Mutating a minibinder against an ascorbate-specific EIIA protein

The target is the ascorbate-specific PTS system EIIA component from Mycoplasmatota.

Target sequence: MSKLFNEEMLEFNSIKDWKECVNRGVELLVNKKYATKELADAIFKSTEQFGAYYVLEHGLALLHAAPGPYSLKNGASVMVLDDFVQFNNQEDKYAKVIITLCAVDSHSHLDILQEFAHYFTNEEFKKELYQAKNINEVKTLIQKFK

Starting binder sequence: MLSEKEKELFKKAVESEPEEVKKEFEKMIKIAEEEGDFVNEFIFLYKNASKYPKIREAFDEVLSQ

A model of the two together, with the target as the first chain:
Amino acid sequence: MSKLFNEEMLEFNSIKDWKECVNRGVELLVNKKYATKELADAIFKSTEQFGAYYVLEHGLALLHAAPGPYSLKNGASVMVLDDFVQFNNQEDKYAKVIITLCAVDSHSHLDILQEFAHYFTNEEFKKELYQAKNINEVKTLIQKFK
Amino acid sequence: MLSEKEKELFKKAVESEPEEVKKEFEKMIKIAEEEGDFVNEFIFLYKNASKYPKIREAFDEVLSQ
């Protein structure tokens, strides 16, 4: 079972507002008891301090916060959006794929990050993922590039 | 948190790179010190690995853990 792409916390949606993206990404984790809603507060606080540094490149965000009581299990939620969303009103911070990571300590999520690197250092995977139009296409791509 | 080995690896990977890369590294280290986790250093390595061979080496080493 993929630790990055858990189908219970994987979705395709049309959210247009970055704060809603953060809240929904966290909500997927909360609904499955991976985190509490305070994880979103931690991400907003970090954004206030440092900007949207977690937008790694055009199209890709890896939302996260320091380990804390709001992280109950190691896991990730993944949203693929139908269009790019601007984060924090920053000119160069747009994302279409939103990964929300929660970890119970500073090292126990390394296997999720290794799986992230497997998929997201593959330019063909990224190109096709950004073109996906529904959840079934996303799931097909995840299996194709496994 | 970074191990002492990881800290030295990152410092060495960046020390001969252009000033813009060094400034980005300093920002990410500051964030990592405030956040207390490895993810911020991973983000730096991921963003820069395709452009800078020494940073790619550090990225690959981290992934081999």
């Amino acid at each position: 079972m993929s630790k990055l792409f858990n189908e219970e916390m994987l979705e395709f949606n049309s959210i247009k507002d970055w704060k809603e993206c953060v809240n929904r990404g966290v909500e997927l984790l909360v609904n499955k008891k991976y985190a509490t809603k305070e994880l979103a507060d931690a991400i907003f606080k970090s954004t206030e301090q440092f900007g949207a540094y977690y937008v790694l490149e055009h199209g890709l965000a890896l939302l996260h916060a320091a380990p804390g009581p709001y992280s109950l299990k190691n896991g990730a939620s993944v949203m693929v959006l139908d269009d790019f969303v601007q984060f924090n009103n920053q000119e160069d911070k747009y994302a279409k794929v939103i990964i929300t990571l929660c970890a119970v300590d500073s090292h126990s999520h390394l296997d999720i990050l290794q799986e992230f690197a497997h998929y997201f250092t593959n330019e063909e995977f990224k190109k096709e993922l950004y073109q996906a139009k529904n959840i079934n296409e996303v799931k097909t791509l995840i299996q194709k590039f496994k | 948190m970074l191990s002492e080995k990881e800290k030295e690896l990152f410092k060495k990977a960046v020390e001969s790179e252009p000033e813009e890369v060094k400034k980005e590294f300093e920002k990410m280290i500051k964030i990592a010190e405030e956040e207390g986790d490895f993810v911020n250093e991973f983000i730096f390595l991921y963003k820069n690995a395709s452009k800078y061979p020494k940073i790619r080496e550090a990225f690959d080493e981290v992934l081999s853990q």

All structures and outcomes here are computed, so any verdict on binding is a prediction untested by experiment.

The first design carries Leu63→Ile in the binder's fourth helix, where leucine packs against target Gln114 and Ala117 and hydrogen-bonds to Gln114 through its backbone. The modelled interface is about as good as before, and the parent sequence, the best so far, stays. Isoleucine gives up the packing on Gln114 but keeps the other contacts, suggesting that a similar aliphatic side chain serves equally well.

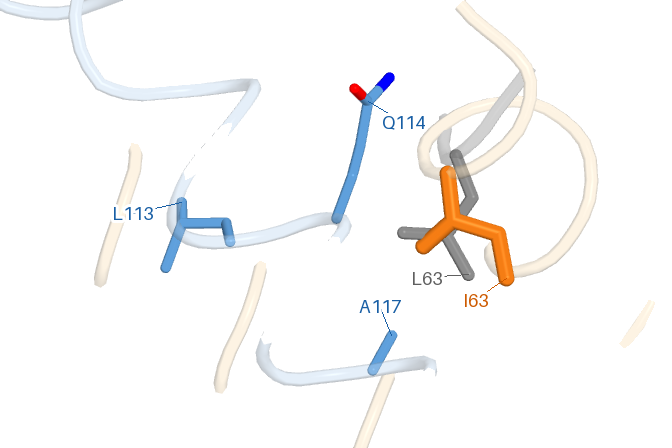
Leu63→Ile beside target Leu113, Gln114 and Ala117, with the old side chain in gray, the new one in orange and target residues in blue. These views use one predicted model apiece and draw its polar contacts as dashes; the text follows the consensus of the predictions, so the two can differ.

Met1→Gly removes the side chain at the binder's N-terminus, whose backbone hydrogen-bonds to target Ser106. This design is superior by the score and becomes the parent sequence. Glycine only grazes target Ser106 and His107, while binder Glu6 gains a hydrogen bond to His107. That bond also appeared with Leu63→Ile, so the contacts do not readily explain the gain.

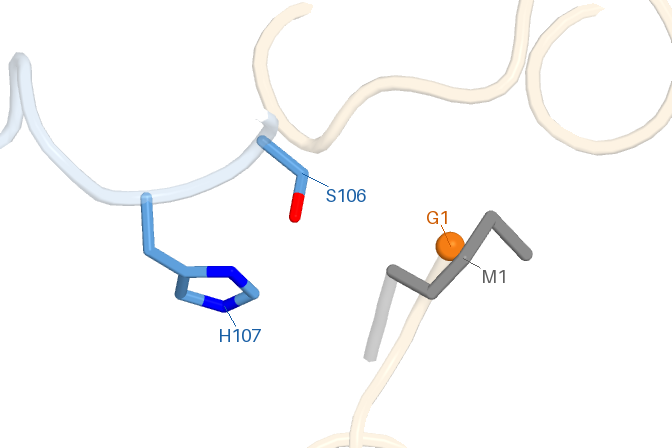
Met1→Gly near target Ser106 and His107.

Next comes Glu35→Met/Val39→Thr. Glu35, in the second helix, hydrogen-bonds to target Ser46 and the backbone of Ala66, on which it also packs. Val39, in the third, rests on target Leu62, His64, Leu101 and His109. The modelled interface improves, and both mutations are kept. Methionine lies across target Tyr53, His64, Ala65 and Ala66, while threonine still packs on His64 and Leu101 and hydrogen-bonds to His109. Binder Phe38 also gains a backbone-to-backbone bond with target Ser106. Either the broader nonpolar contact or the well-placed hydroxyl could be responsible.

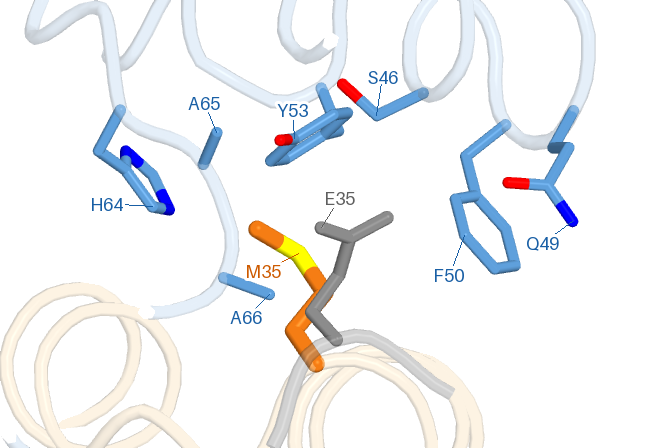
Glu35→Met among target Ser46, Phe50, Tyr53, His64, Ala65 and Ala66.

Tyr46→Gln/Phe59→Tyr alters two aromatic residues. Tyr46, in the third helix, packs on target Leu56, Glu57, Phe116, Phe120 and Thr121, and hydrogen-bonds to Glu57, Lys126 and the Phe120 backbone. Phe59, in the fourth, touches target Thr121. The design is far inferior by the score and is dropped. No reliable binding pose emerges. Glutamine lacks the ring's surface and reach, a plausible cause, though the added hydroxyl at 59 may contribute.

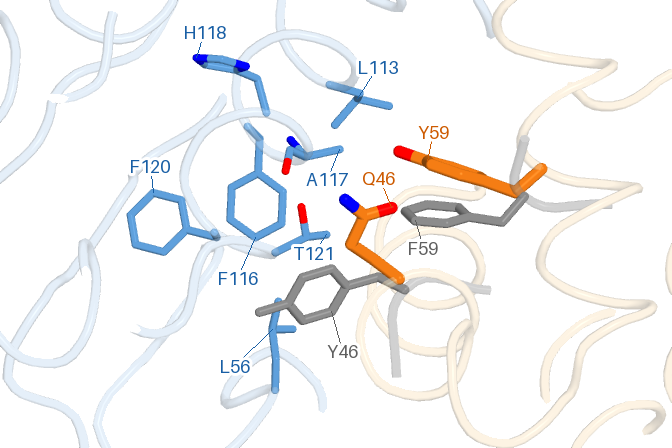
Tyr46→Gln/Phe59→Tyr laid onto the parent's pose, near target Leu56, Phe116, Phe120 and Thr121.

In Ile31→Tyr/Ile43→Lys, the first isoleucine sits in the second helix against target Phe50 and Tyr53, and the other in the third helix against target Leu56 and Leu62. The modelled interface deteriorates sharply, so the parent sequence stands. Tyr31 retains only Phe50. Lys43 keeps both leucines and hydrogen-bonds to target His64 and the Leu62 backbone, but such bonds may not repay the cost of bringing a charge into a greasy site.

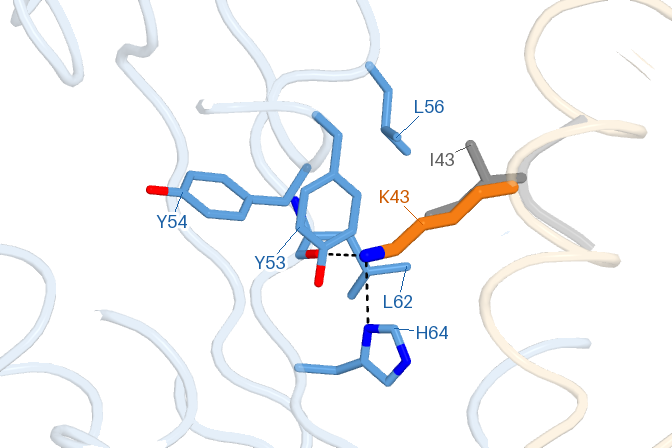
Ile43→Lys with target Tyr53, Tyr54, Leu56, Leu62 and His64.

Asp37→Ser/Asn40→Thr changes two polar residues. Asp37, in the loop before the third helix, packs on target Pro67 and hydrogen-bonds to His109; Asn40 both packs on and hydrogen-bonds to target His64. By the score the result is superior, and it becomes the parent sequence. Threonine preserves the His64 bond, while serine makes only faint contact. With little gained directly, the benefit may come from shedding a charge near the interface or from a more compact fit.

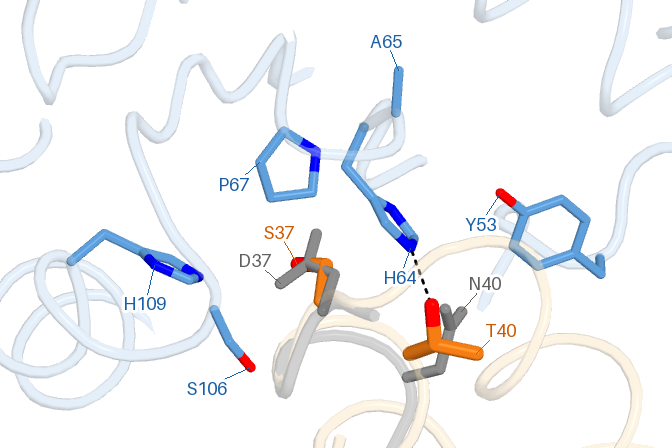
Asp37→Ser/Asn40→Thr near target Tyr53, His64, Ala65, Pro67, Ser106 and His109.

Tyr46→Pro acts alone on the tyrosine that spans target Leu56, Phe116 and Phe120 and bonds to Glu57 and Lys126. The modelled interface deteriorates greatly, and the mutation is discarded. Proline touches target Leu56, Leu60 and Phe116 but makes none of the hydrogen bonds. It may also distort the helix, yet together with the glutamine design this suggests that the site needs a large ring with a polar tip.

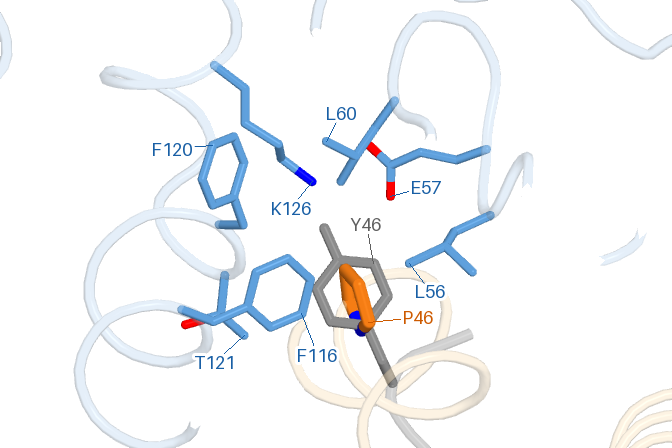
Tyr46→Pro amid target Leu56, Glu57, Leu60, Phe116, Phe120, Thr121 and Lys126.

The next design is Gly1→Leu/Phe38→Asn. Gly1 hardly meets the target, whereas Phe38, at the start of the third helix, packs on target His107 and Leu110 and pairs its backbone with that of Ser106. This one is much inferior by the score and is set aside. Leu1 only brushes Ser106. Asparagine hydrogen-bonds to target Ser106 and His109, but the ring's packing and the backbone pairing are gone, which probably outweighs those polar contacts.

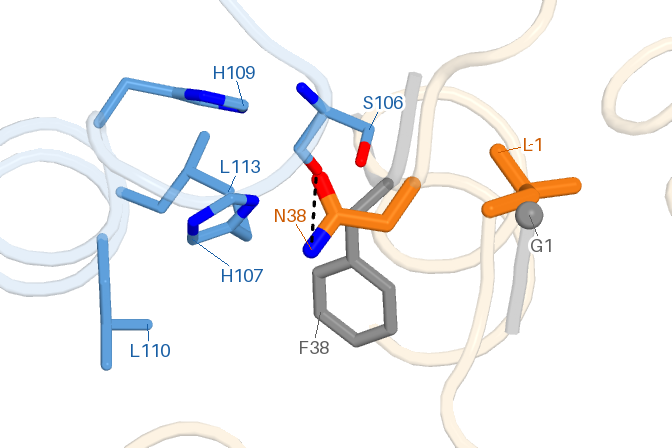
Gly1→Leu/Phe38→Asn with target Ser106, His107, His109, Leu110 and Leu113.

Ile31→Leu/Phe38→Tyr makes conservative changes to the isoleucine on target Phe50 and Tyr53 and the phenylalanine on target His107 and Leu110. The modelled interface deteriorates markedly, and neither is kept. Leucine has the same partners as before. Tyrosine still packs on His107 and Leu110 but loses the backbone bonds to Ser106, hinting that exact placement matters here, although the leucine cannot be cleared of blame.

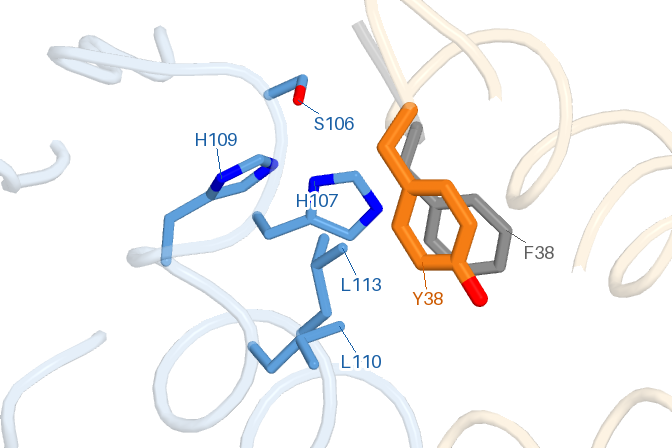
Phe38→Tyr beside target Ser106, His107, His109, Leu110 and Leu113.

Glu34→Gln/Phe42→Gln replaces a second-helix glutamate lying on target Phe50 and a third-helix phenylalanine packed against target Leu113 and Phe116. The score places it far below the parent sequence, which is retained. The binder has no dependable pose. Since glutamine preserves the shape of glutamate, the likelier cause is the polar amide that replaces a ring on a hydrophobic patch.

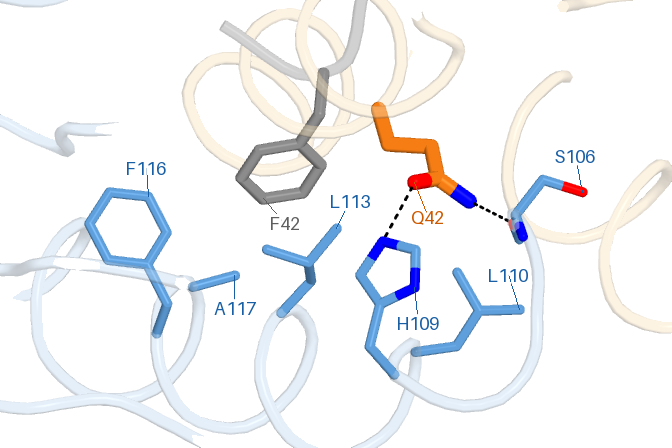
Phe42→Gln near target Leu110, Leu113, Phe116 and Ala117.

With Met35→Ile/Phe42→Arg, the residues replaced are the methionine, now on target Ser46, His64 and Ala65, and the same phenylalanine on Leu113 and Phe116. The design is heavily inferior by the score and is rejected. The shorter, branched isoleucine meets only target Phe50. Arginine lies along target Leu110 and Leu113 and bonds to the Ser106 backbone, abandoning Phe116. Both lose their former packing partners in whole or part, so either could be costly.

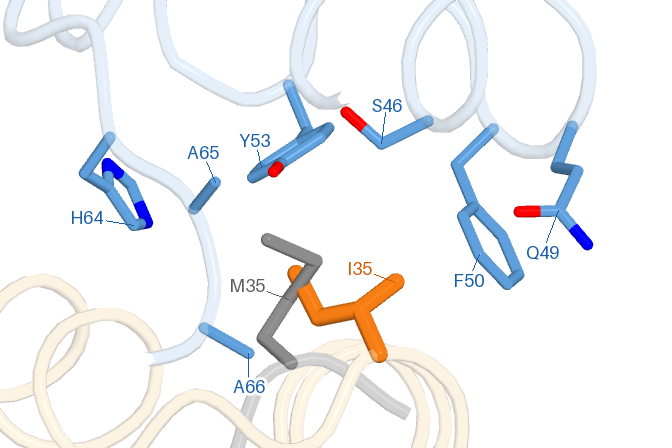
Met35→Ile among target Ser46, Phe50, Tyr53, His64, Ala65 and Ala66.

Leu63→Val/Gln65→Tyr concerns the binder's C-terminal end, where both backbones hydrogen-bond to target Gln114 and the leucine packs on Gln114 and Ala117. The score is essentially unchanged, and the parent sequence stays. Valine keeps Ala117 and tyrosine finds target Leu110, while both bonds to Gln114 disappear. Those bonds seem dispensable, unless the new packing offsets their loss.

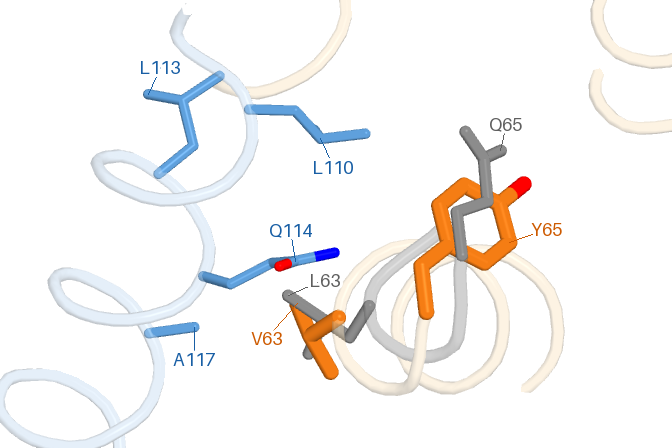
Leu63→Val/Gln65→Tyr with target Leu110, Leu113, Gln114 and Ala117.

Phe42→Trp/Leu63→Phe enlarges the side chain on target Leu113 and Phe116 and the one on target Gln114 and Ala117. The modelled interface deteriorates severely, and the pair is dropped. Tryptophan packs only on Leu113, and Phe63 scarcely reaches Gln114. Larger hydrophobic groups end up with less contact, probably because they do not fit the available space.

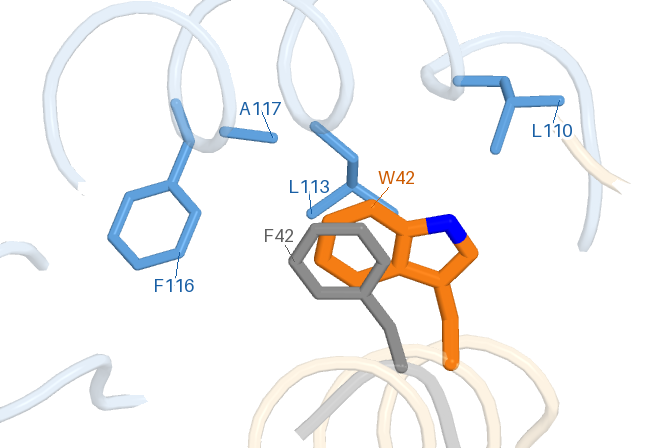
Phe42→Trp beside target Leu110, Leu113, Phe116 and Ala117.

Phe38→Ile/Phe42→Arg removes two rings a helical turn apart, which together cover target His107, Leu110, Leu113 and Phe116. The result is far inferior by the score and is not carried forward. The binder shifts on the target, with isoleucine merely packing on Ser106 and arginine again missing Phe116. The two rings may help hold the third helix in position.

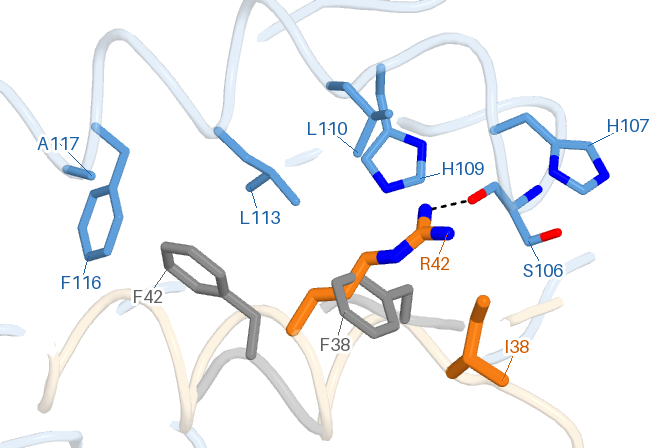
Phe38→Ile/Phe42→Arg with target Ser106, His107, His109, Leu110, Leu113 and Phe116.

In Phe38→Trp/Lys47→Leu, the phenylalanine beside target Ser106, His107 and Leu110 changes along with a third-helix lysine that packs on target Leu56, close to the like charge of target Lys93. The modelled interface deteriorates substantially, leaving the parent sequence in place. Leucine keeps Leu56 and removes the apparent repulsion. Tryptophan, however, loses His107 and the backbone pairing with Ser106. Every replacement at 38 has lost that pairing, making it a reasonable suspect.

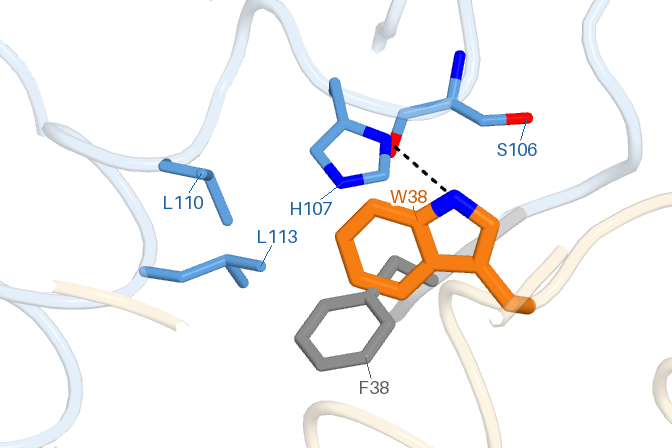
Phe38→Trp near target Ser106, His107, Leu110 and Leu113.

Glu6→Phe/Ile43→Val changes a first-helix glutamate that packs on and hydrogen-bonds to target His107, and the isoleucine on target Leu56 and Leu62. The modelled interface improves, and this becomes the parent sequence. Phe6 has no consistent target contact, while valine keeps both leucines. Binder Met35 and Phe44 now pack on target Tyr53, and binder Phe38 moves from target His107 and Leu110 to Leu113, keeping its Ser106 pairing. The smaller valine may let the helix settle better, though its effect cannot be separated from that of Phe6.

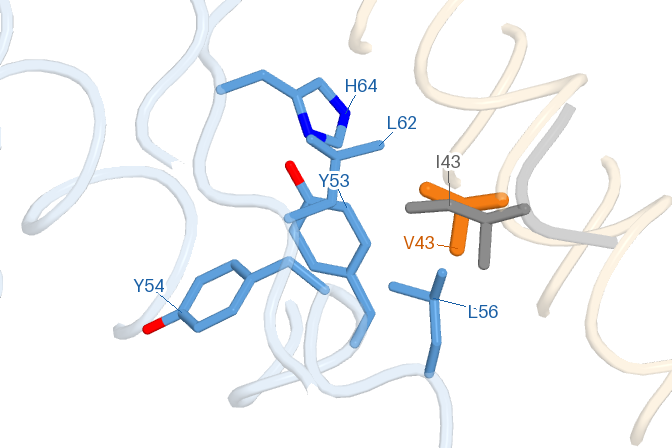
Ile43→Val with target Tyr53, Tyr54, Leu56, Leu62 and His64.

Thr39→Tyr/Phe42→Met alters the threonine that nestles against target Leu62, His64 and Leu101 and bonds to His109, plus the ring on target Leu113 and Phe116. By the score it is greatly inferior, and it is discarded. The prediction yields no trustworthy pose. Tyrosine may be too big for a site that accepts valine and threonine, and flexible methionine may be a poor substitute for a flat ring.

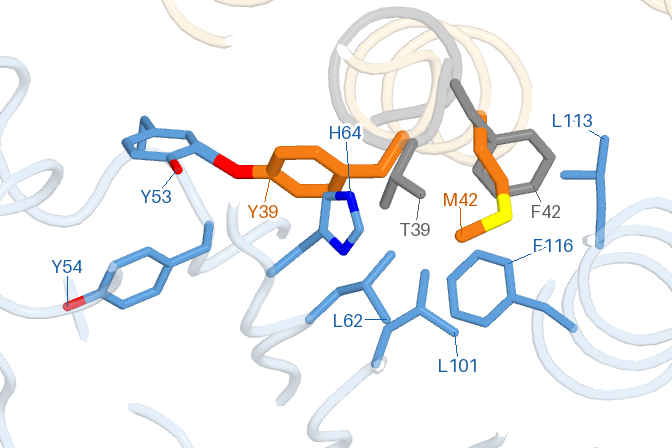
Thr39→Tyr/Phe42→Met among target Leu62, His64, Leu101, Leu113 and Phe116.

Thr40→Asn/Leu63→Lys restores the original residue at the hydrogen bond to target His64 and replaces the leucine on target Gln114 and Ala117. The modelled interface deteriorates steeply, so the parent sequence holds. Asparagine still bonds to His64, and lysine touches only Ala117. Isoleucine and valine kept that same packing without penalty, so the charge may be at fault, along with the partial reversal of an earlier favorable pair.

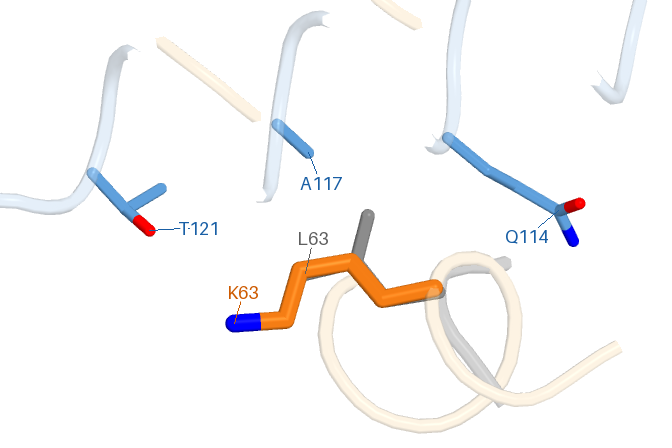
Leu63→Lys near target Gln114, Ala117 and Thr121.

Ile31→Glu/Val43→Leu changes the residues on target Phe50 and Tyr53 and on target Leu56 and Leu62. The design proves far inferior by the score and is dropped. Glutamate loses Tyr53 and puts a charge against an aromatic face. Leucine reaches target Phe116, but binder Phe42 loses that contact and binder Phe38 its Ser106 pairing, suggesting that extra length at 43 displaces its neighbors.

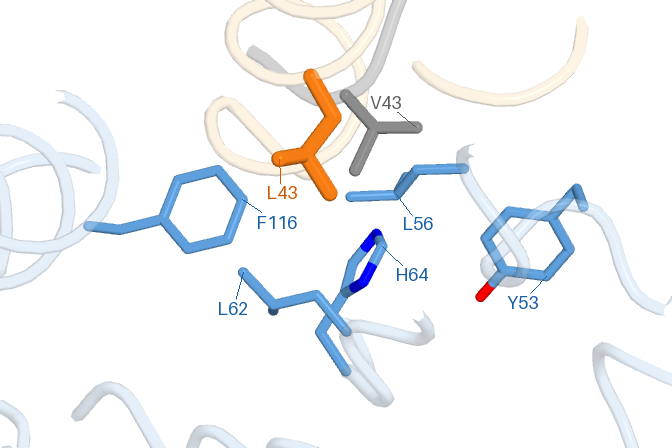
Val43→Leu with target Tyr53, Leu56, Leu62, His64 and Phe116.

The best design overall carries Met1→Gly/Glu6→Phe/Glu35→Met/Asp37→Ser/Val39→Thr/Asn40→Thr/Ile43→Val. It is far superior to the start by the score, and its interface is predicted with confidence.

Final binder sequence: GLSEKFKELFKKAVESEPEEVKKEFEKMIKIAEEMGSFTTEFVFLYKNASKYPKIREAFDEVLSQ

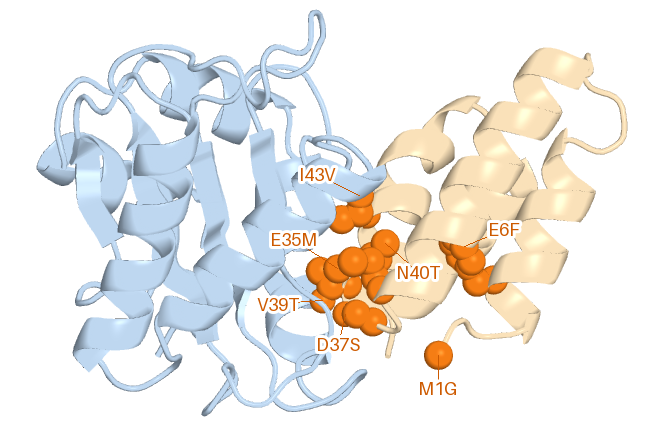
The final complex, with the target in pale blue, the binder in pale orange and side chains that differ from the start as orange spheres.

Against this target, the predictions favor an interface carried by the binder's third helix and three of its aromatic residues. Tyr46 packs among target Leu56, Phe116 and Phe120 while hydrogen-bonding to Glu57 and Lys126. Phe42 covers target Leu113 and Phe116, and Phe38 touches Leu113 while pairing its backbone with Ser106. Only Tyr46 was changed in isolation, but every design that replaced any of the three fared much worse, even with another aromatic residue.

Between these rings, the predictions favor small, branched side chains: threonines at 39 and 40 to bond with target His109 and His64, and valine at 43 against target Leu56 and Leu62. The second helix supplies Ile31 and Met35 for the surface around target Phe50, Tyr53 and His64, while position 63 tolerates leucine, isoleucine or valine against target Ala117. The changes to avoid, on this computed evidence, are added bulk at 39 and 43, new charges on the hydrophobic patches, and trading a well-fitted ring for extra hydrogen bonds.